Antibody variants against a MoaD/ThiS family protein

A helical proline, covered by an isoleucine and a tryptophan of the starting antibody, marks the binding site on the target, a MoaD/ThiS family protein from Chloroflexota. All structures and binding outcomes here are computed predictions, and none comes from an experiment.

Target sequence: MKLRVEFLGLSRRLAQTKESLVEVGDRATLRSVIRHLAVQYPALVGLVIVPETFDLVSSYMINIDGRRAVTDLDQPAQDGQRLILMFVEAGG

Starting antibody Fv: VH: QVQLVQSGAEVKKPGASVKVSCKASGYTFTDYIIHWVRQAPGQGLEWVGWIAPEYGGTFYAQKFRGRVTMTRDTSISTAYMELSRLRSDDTAVYYCARQLKKPPSGYNAIDPWGRGTLVTVSS VL: QAVLTQPPSVSGAPGQRVTISCTGSSSDSDAYGPVHWYQQLPGTAPKLLIYENNKRPSGVPDRFSGSKSGTSASLAITGLQAEDEADYYCQSVNIESVVVVFGGGTQLTVL

Predicted starting complex, target first:
């Protein structure tokens, strides 16, 4: 399956691009997508992607299609999803 | 002409620290990861870690976590590797080397390499 | 614990063909990324010889070639020359840990 990942904020500068197309197996999770990103864009490791676990650092999150914040990276990825890698906005 | 110029050889005693520098020229320093790789006398290549110079993100091999610190000064296009609590088996040539391609690169072909810095740890 | 295994030494006469293998420790062919090869002449820094399994940088003669099949990669040198006497290293990345891994190195002797 194929997904589109959009990079916002620091992740865009570290990846040196605004977006990436990611191809993963048909039963992959969102964590599998994060692992592929770590492989493609190693500069994200340590600053956006937690090494070894492939969680996002606490200041970052994924949003699906601009509509839904992700709380569980072990949910299945779906073909054609648009993932937005963005800062978690902190309240005042 | 892309060049990586490293600091000179060092002799240290066990328990000390060493900081090796690597000055880059001929390219945009902040665009490319710098790897550090060491080679003990008569031995193979051993990856120590890398630094992404724009924001200073680092990733270290497990063996060196807690003893190695990689930093940079972007104003002078220079990367640094500091190794602490030195012991005799840290004696090696330490290379800085650039990742071949900037992202998206997939993987970590490494070119060019500095000439290396010999660090000798002896009592 | 990613390991890339190379033979410790190989030899050949001038004009012959030699190959150097590089085999991953995992049985899964997807455990490692692309394989790169480096030549290290005595007393010098390593030099990139082959990248992304089979690509040659500018200035590397076409008698050097690389391939990858399954968990194993190979560097081939044809028309062996005396100046090819060097140490050769493979390198990849373990995809699960994102750790950079070098093979143990192969000493090539030209007879």
């Amino acid at each position: 399956m194929k997904l589109r990942v959009e990079f916002l904020g620091l992740s865009r500068r570290l990846a040196q691009t605004k977006e990436s197309l990611v191809e993963v197996g048909d039963r992959a999770t969102l964590r599998s997508v994060i692992r592929h990103l770590a492989v493609q864009y190693p500069a994200l490791v340590g600053l956006v992607i937690v090494p070894e676990t492939f969680d996002l650092v606490s200041s970052y999150m994924i949003n699906i299609d601009g509509r839904r914040a992700v709380t569980d990276l072990d949910q299945p990825a779906q073909d054609g999803q648009r993932l937005i890698l963005m800062f978690v906005e902190a309240g005042g | 002409q892309v060049q990586l110029v490293q600091s000179g050889a060092e002799v240290k005693k066990p328990g000390a620290s060493v900081k090796v520098s690597c000055k880059a020229s001929g390219y945009t320093f902040t665009d490319y990861i710098i790897h550090w790789v060491r080679q003990a006398p008569g031995q193979g290549l051993e990856w120590v870690g890398w630094i992404a110079p724009e924001y200073g993100g680092t990733f270290y091999a497990q063996k060196f976590r807690g003893r190695v610190t990689m930093t940079r000064d972007t104003s002078i296009s220079t990367a640094y590797m500091e190794l602490s609590r030195l012991r005799s088996d840290d004696t090696a040539v330490y290379y800085c080397a650039r990742q071949l391609k900037k992202p998206p690169s997939g993987y970590n072909a490494i070119d060019p390499w500095g000439r290396g810095t010999l660090v000798t740890v002896s009592s | 614990q990613a390991v890339l295994t190379q033979p410790p030494s190989v030899s050949g006469a001038p004009g012959q063909r030699v190959t150097i293998s590089c085999t991953g420790s995992s049985s899964d062919s997807d455990a490692y990324g692309p394989v790169h090869w480096y030549q290290q002449l005595p007393g010098t820094a390593p030099k990139l010889l082959i990248y992304e399994n089979n690509k040659r940088p500018s200035g590397v003669p076409d008698r050097f070639s690389g391939s990858k099949s399954g968990t194993s990669a190979s560097l081939a040198i044809t028309g062996l020359q005396a100046e090819d006497e060097a140490d050769y290293y493979c390198q990849s990345v373990n995809i699960e840990s994102v750790v950079v891994v070098f093979g143990g190195g192969t000493q090539l002797t030209v007879l």

Numbering is sequential along each chain. The proline is target Pro42, and its partners are heavy-chain Ile33 and Trp50. Heavy-chain Tyr55 lies against target Leu10, Arg13 and Leu14, CDR-H3 meets target Val39 and Tyr41, and light-chain Val98 reaches target Phe54. Each variant is compared with its parent, the best design up to that point.

The first variant changes heavy-chain threonine 30 to serine and proline 103 to tryptophan. Thr30 in CDR-H1 grazes target Gln16, and Pro103 in CDR-H3 rests on target Tyr41. Computed binding goes down, and no reliable bound structure emerges. Tryptophan may be too bulky for the proline's place, though either mutation could be responsible.

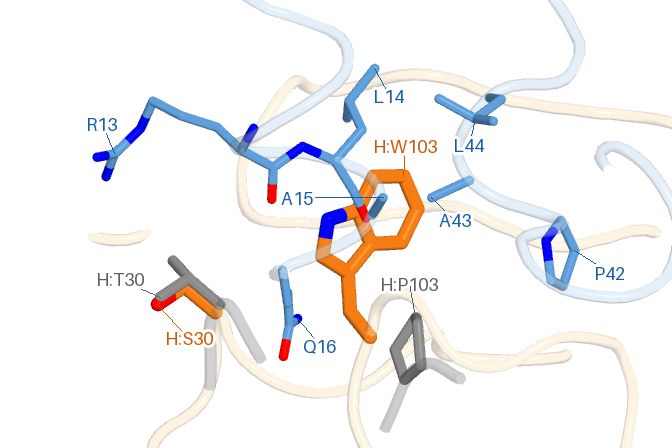
Heavy-chain proline 103 to tryptophan and threonine 30 to serine are overlaid on the parent's pose, with old side chains gray, new ones orange and target residues, including Gln16 and Pro42, blue. The close-ups each come from a single predicted structure, whose polar contacts are dashed; the description keeps to bonds found in a majority of the models.

Heavy-chain glycine 106 to serine in CDR-H3 is paired with light-chain glycine 33 to tyrosine in CDR-L1. The first glycine brushes target Val39 and Gln40, while the second has no lasting contact. Computed binding goes up sharply, and this variant becomes the parent. Ser106 makes a backbone hydrogen bond to target Gln40, and Tyr33 covers target Val39. Neighboring heavy-chain Ser105 gains hydrogen bonds to both target residues, suggesting a better-seated loop, though each mutation's share is unknown.

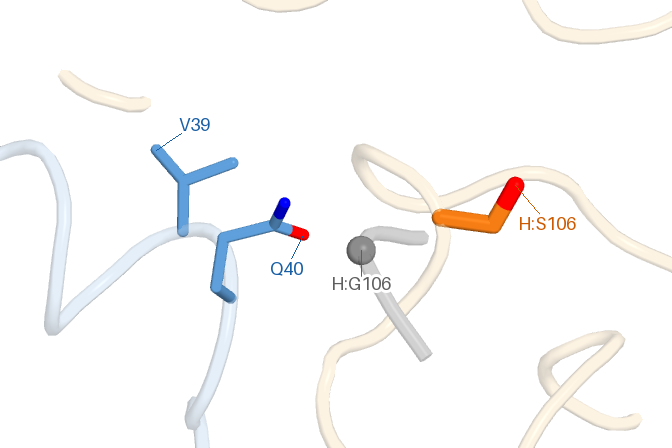
Heavy-chain glycine 106 to serine is shown beside target Val39 and Gln40.

The next variant changes heavy-chain alanine 52 to methionine, lysine 102 to leucine and proline 103 to aspartate. Ala52 in CDR-H2 sits against target Ala43. In CDR-H3, Lys102 skims target Gln16, and Pro103 contacts target Gln16 and Tyr41. Computed binding goes down steeply, and the antibody cannot be placed with confidence. Crowding by methionine and a charge in place of the rigid proline ring are both plausible causes.

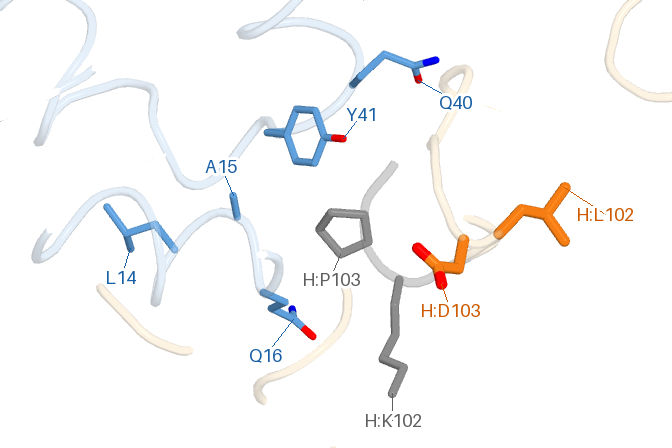
Heavy-chain proline 103 to aspartate and lysine 102 to leucine are overlaid on the parent's pose near target Gln16 and Tyr41.

Heavy-chain glycine 57 to asparagine comes with heavy-chain serine 106 to glycine. Gly57 in CDR-H2 only just reaches target Val45, and Ser106 has its backbone bond to target Gln40. Computed binding holds about level, so the parent stays. Asn57 hydrogen-bonds to the backbone of target Ala43 and Val45 and leans on target Leu47, while CDR-H3 loses bonds to target Gln40. A gain in one loop may cancel a loss in the other.

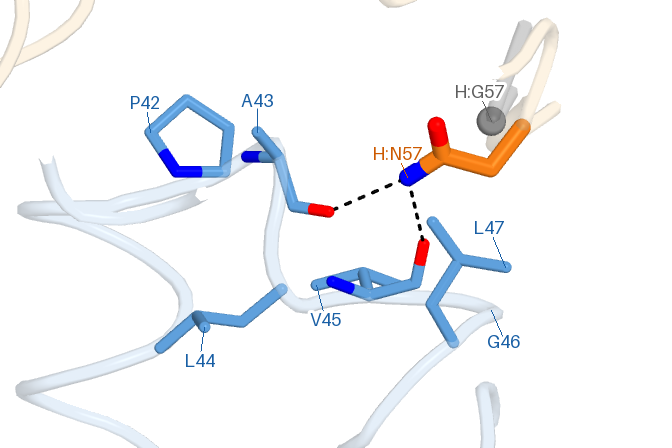
Heavy-chain glycine 57 to asparagine appears with target Ala43, Val45 and Leu47.

Another variant combines heavy-chain serine 106 to asparagine with light-chain valine 98 to aspartate. The serine bonds to target Gln40, and the valine, in CDR-L3, nestles among target Arg35, Ala38, Val39 and Phe54. Computed binding goes down by a wide margin, leaving no dependable model of the complex. Burying a carboxylate in this largely nonpolar patch is probably costly, although the asparagine may contribute.

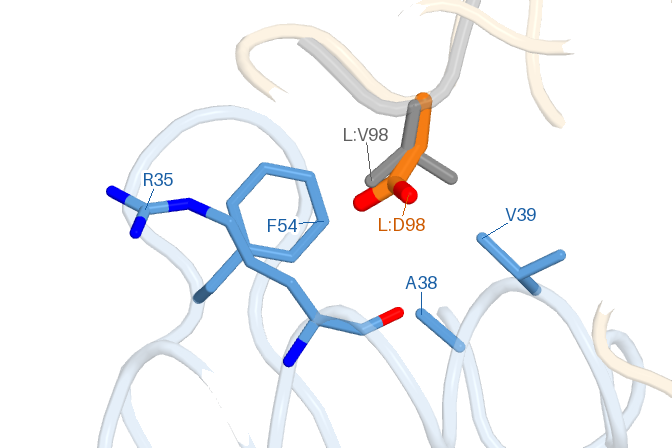
Light-chain valine 98 to aspartate is overlaid on the parent's pose among target Arg35, Ala38, Val39 and Phe54.

In CDR-H2, a variant changes heavy-chain tyrosine 55 to asparagine, threonine 58 to serine and phenylalanine 59 to tyrosine. Tyr55 lies across target Leu10, Leu14 and Leu47, Thr58 grazes target Val45, and Phe59 rests on target Pro51. Together they send computed binding down. Tyr59 still meets the proline, and Ser58 has no stable contact. Asn55 bonds to the backbone of target Ala43 but misses target Leu10, so a small amide may be a poor substitute for a ring over the leucines.

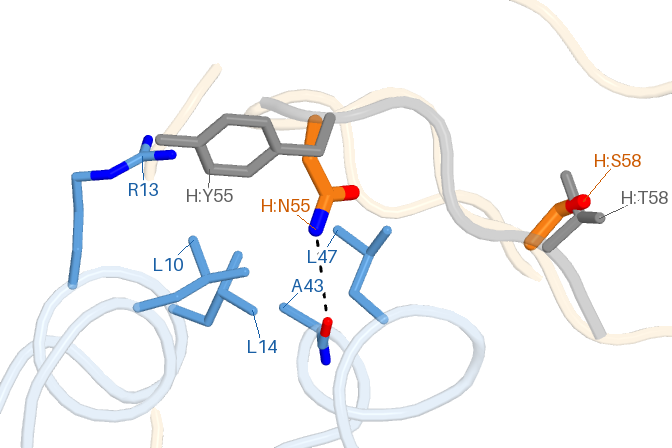
Heavy-chain tyrosine 55 to asparagine and threonine 58 to serine are shown with target Leu10, Leu14, Ala43 and Leu47.

Heavy-chain tyrosine 107 to proline is tried alone. This CDR-H3 tyrosine presses against target Val39 and Gln40 and makes a backbone hydrogen bond to the latter. Computed binding goes far down. Pro107 holds no contact, and heavy-chain Ala52 and Pro103 lose their packing too. Proline lacks both the aromatic ring and a backbone amide hydrogen, and it probably distorts the loop.

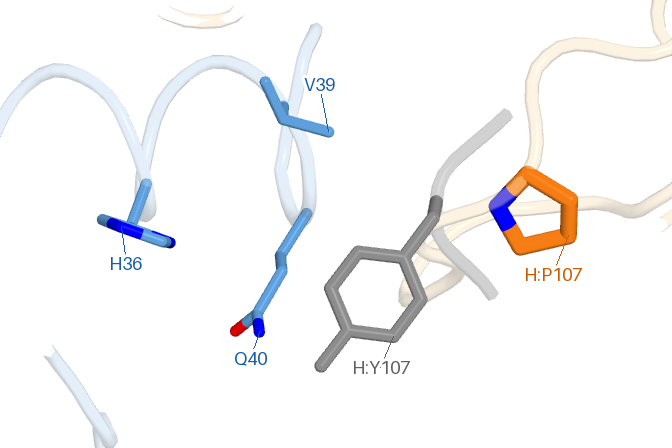
Heavy-chain tyrosine 107 to proline is drawn with target His36, Val39 and Gln40.

Light-chain tyrosine 33 to asparagine replaces a ring that covers target Val39. With this single mutation, computed binding goes down. Asn33 makes no lasting contact, and new packing between light-chain Ile95 and target His36 does not compensate. A short polar side chain seems ill suited to this position.

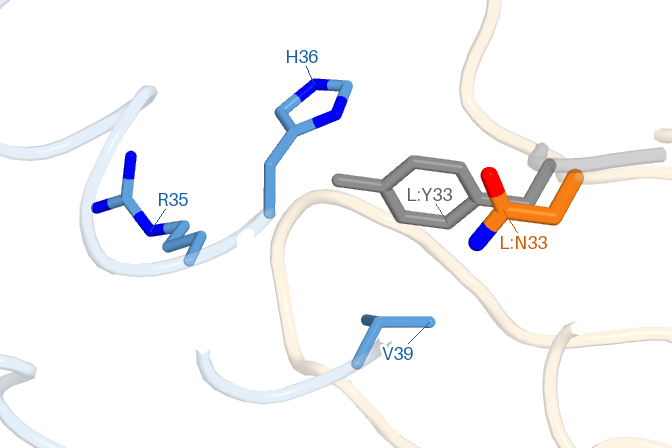
Light-chain tyrosine 33 to asparagine appears near target Arg35, His36 and Val39.

Heavy-chain serine 106 to threonine and tyrosine 107 to histidine alter neighbors that both make backbone bonds to target Gln40, with the tyrosine also touching target Val39. Computed binding goes down for the pair. Thr106 meets the glutamine without the hydrogen bond, His107 has no stable contact, and the packing of heavy-chain Pro103 and Pro104 is disturbed. The loop appears to shift out of its fit.

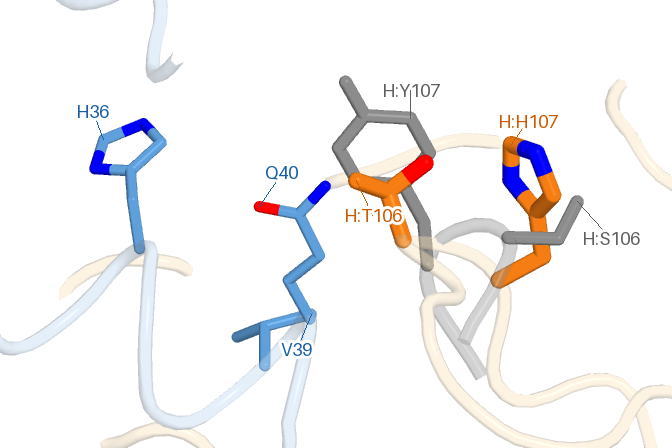
Heavy-chain serine 106 to threonine and tyrosine 107 to histidine are shown with target His36, Val39 and Gln40.

The next mutation is heavy-chain serine 105 to histidine. The serine hydrogen-bonds to the backbone of target Val39, bonds to target Gln40 through both backbone and side chain, and sits against target Pro42. Computed binding goes down heavily. His105 merely brushes the glutamine, and heavy-chain Tyr107 loses hold of it as well. A space that suits a small hydroxyl group probably cannot take an imidazole ring.

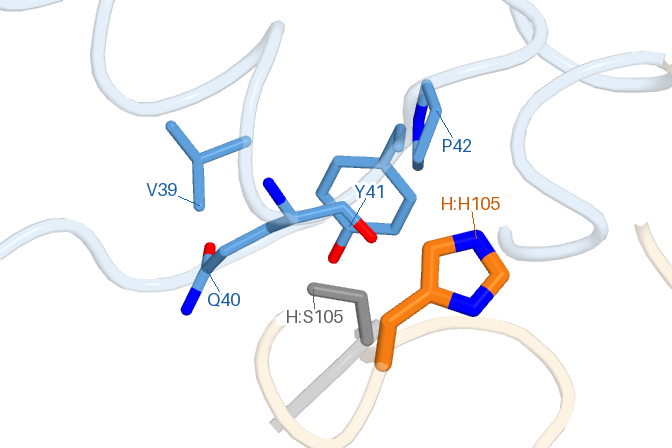
Heavy-chain serine 105 to histidine is drawn beside target Val39, Gln40, Tyr41 and Pro42.

In CDR-L3, light-chain valine 93 to threonine accompanies serine 97 to tyrosine. Val93 contacts target Val39, and Ser97 skims target Phe54. Computed binding is essentially unchanged, and the parent is kept. Thr93 touches its partner more lightly, and Tyr97 gains no real packing despite its size. Both positions seem fairly tolerant.

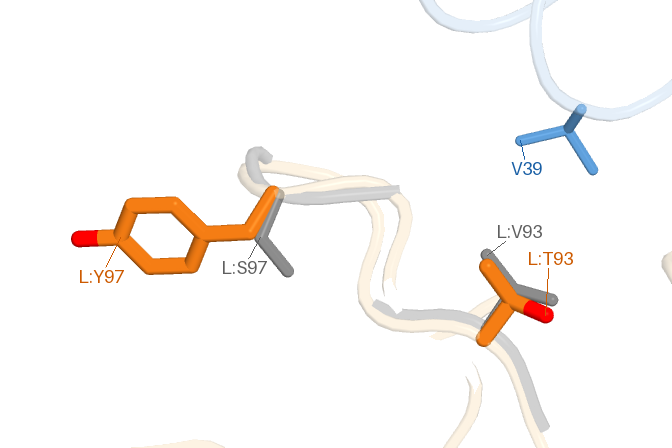
Light-chain valine 93 to threonine and serine 97 to tyrosine appear with target Val39.

Heavy-chain asparagine 108 to methionine changes a CDR-H3 residue in faint contact with target Val39 and Pro42. Computed binding goes up, making this the new parent. Met108 settles against both residues, and light-chain Glu96 gains a salt bridge to target Arg35. A flexible hydrophobic side chain likely matches the valine and proline better than a polar amide does.

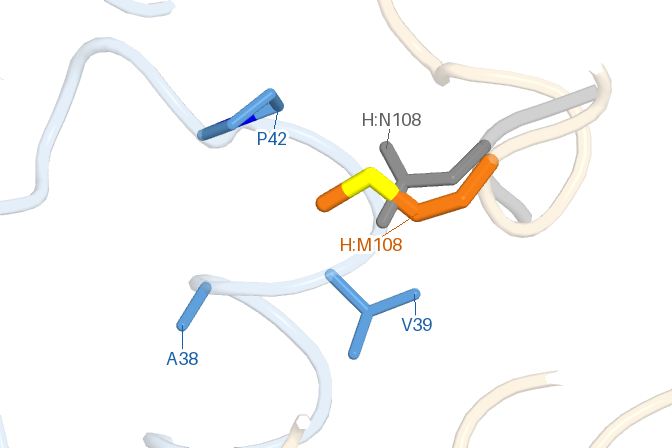
Heavy-chain asparagine 108 to methionine is shown with target Ala38, Val39 and Pro42.

Heavy-chain glycine 57 to asparagine returns, now with light-chain asparagine 94 to aspartate and serine 97 to threonine. Gly57 grazes target Val45, Asn94 has no regular partner on the target, and Ser97 brushes target Phe54. Computed binding goes up, and all three mutations pass into the parent. Asn57 again bonds to the backbone of target Ala43 and Val45 and meets target Leu47, while the two light-chain residues gain no contacts. Asn57 is thus the likeliest contributor, though no variant isolates it.

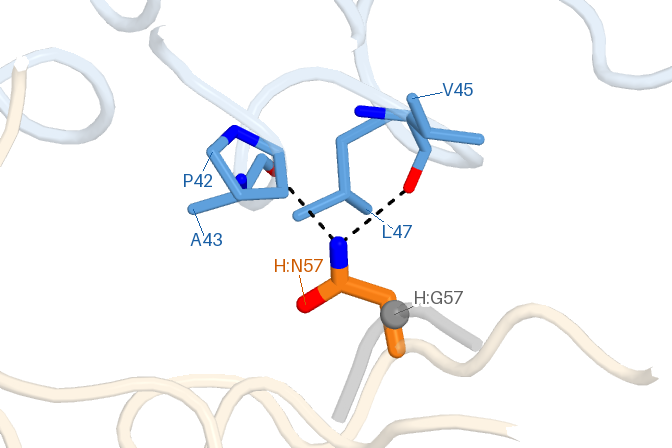
Heavy-chain glycine 57 to asparagine is drawn with target Pro42, Ala43, Val45 and Leu47.

A further variant changes heavy-chain tyrosine 55 to arginine, heavy-chain tyrosine 107 to serine and light-chain valine 98 to tryptophan. Tyr55 covers target Arg13 and the leucines, Tyr107 contacts target His36, Val39 and Gln40, and Val98 fills the patch beside target Phe54. Computed binding goes down sharply. Trp98 makes broad contact and bonds to the backbone of target Ala38, but Arg55 keeps only target Leu47, and Ser107 hardly reaches target Val39. Losing the tyrosines may outweigh any gain, or the tryptophan may itself be a burden.

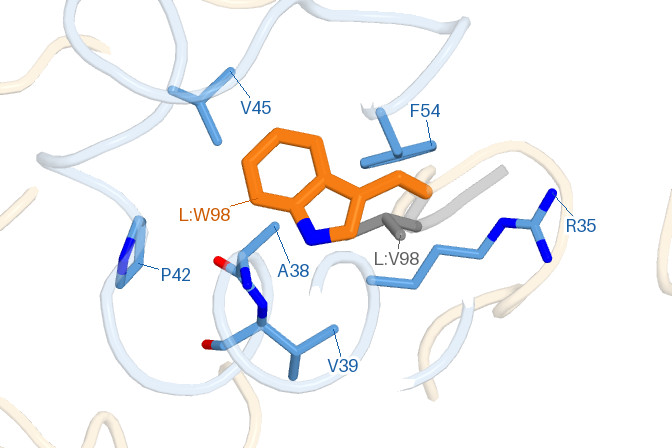
Light-chain valine 98 to tryptophan appears among target Ala38, Val39, Pro42, Val45 and Phe54.

Light-chain tyrosine 33 to lysine exchanges the ring on target Val39 for a long, charged side chain. Computed binding stays about the same, and the parent keeps its tyrosine. Lys33 makes no lasting contact, just like asparagine earlier, so the contacts do not explain why only lysine is tolerated.

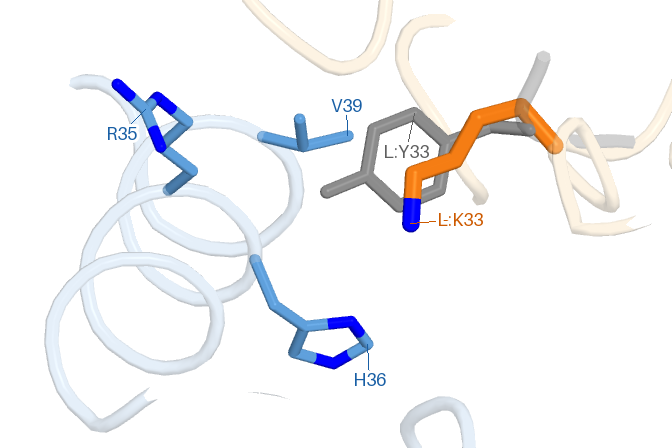
Light-chain tyrosine 33 to lysine is shown near target Arg35, His36 and Val39.

Heavy-chain phenylalanine 59 to methionine is combined with light-chain valine 98 to tyrosine. Phe59 rests on target Pro51, and Val98 on target Arg35, Ala38, Val39 and Phe54. Here computed binding goes down. Met59 loses the proline, Tyr98 loses the alanine, and light-chain Glu96 gives up a backbone hydrogen bond to target Arg35. A poorer shape match at either position could account for the drop.

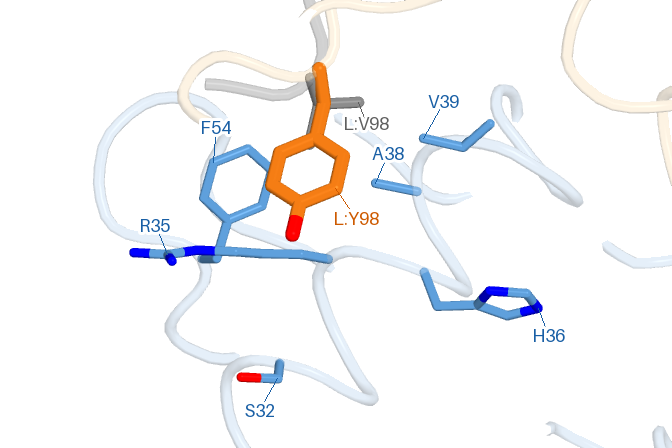
Light-chain valine 98 to tyrosine is drawn with target Arg35, Ala38, Val39 and Phe54.

Light-chain valine 98 to tyrosine is also tried with light-chain isoleucine 95 to tyrosine. Val98 occupies the same patch, and Ile95 lightly touches target Arg35. Computed binding again goes down. Tyr95 hydrogen-bonds to target Ser32, but Tyr98 trades target Arg35 and Val39 for target Val45. The shared mutation suggests that a large ring fits this spot less well than valine.

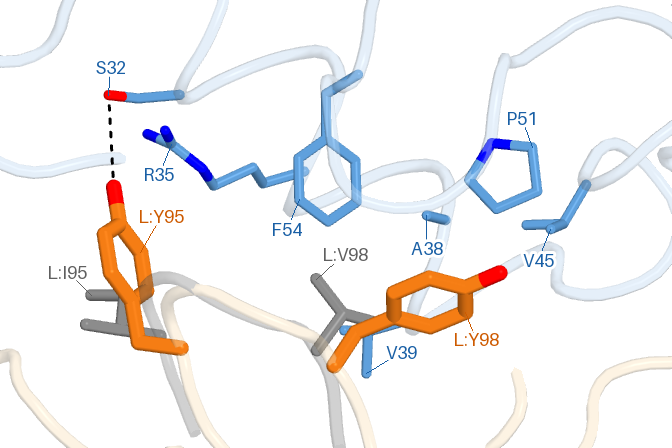
Light-chain valine 98 to tyrosine and isoleucine 95 to tyrosine appear with target Ser32, Arg35, Val45 and Phe54.

The best design overall carries heavy-chain Asn57, Ser106 and Met108 with light-chain Tyr33, Asp94 and Thr97. Its computed binding is far above that of the start, and its interface is predicted with confidence.

Its sequence: VH: QVQLVQSGAEVKKPGASVKVSCKASGYTFTDYIIHWVRQAPGQGLEWVGWIAPEYGNTFYAQKFRGRVTMTRDTSISTAYMELSRLRSDDTAVYYCARQLKKPPSSYMAIDPWGRGTLVTVSS VL: QAVLTQPPSVSGAPGQRVTISCTGSSSDSDAYYPVHWYQQLPGTAPKLLIYENNKRPSGVPDRFSGSKSGTSASLAITGLQAEDEADYYCQSVDIETVVVVFGGGTQLTVL

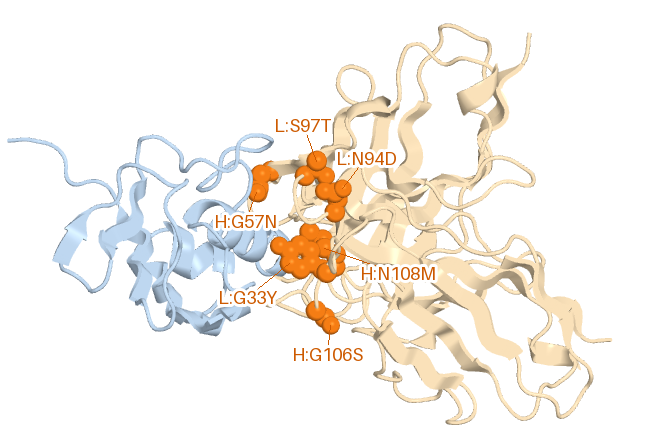
The whole complex is shown with the target pale blue, the antibody pale orange and the side chains that differ from the start as orange spheres.

The predictions favor a binder that surrounds target Val39 and Pro42 with nonpolar side chains while hydrogen-bonding to target Gln40. CDR-H3 carries much of this, and single mutations give the clearest support to a small serine at heavy-chain 105, tyrosine at 107 and hydrophobic methionine at 108. Heavy-chain Ser106 and light-chain Tyr33 are favored as a pair, although lysine serves about as well at the light-chain position.

On the weaker evidence of combined mutations, the predictions also favor proline at heavy-chain 103, aromatic rings at heavy-chain 55 and 59 over the target's leucines and Pro51, an asparagine at heavy-chain 57 to bond with the target's backbone, and a compact valine at light-chain 98. They disfavor bulk at heavy-chain 105, proline or smaller polar residues at heavy-chain 107, asparagine at light-chain 33, and a negative charge or large ring at light-chain 98.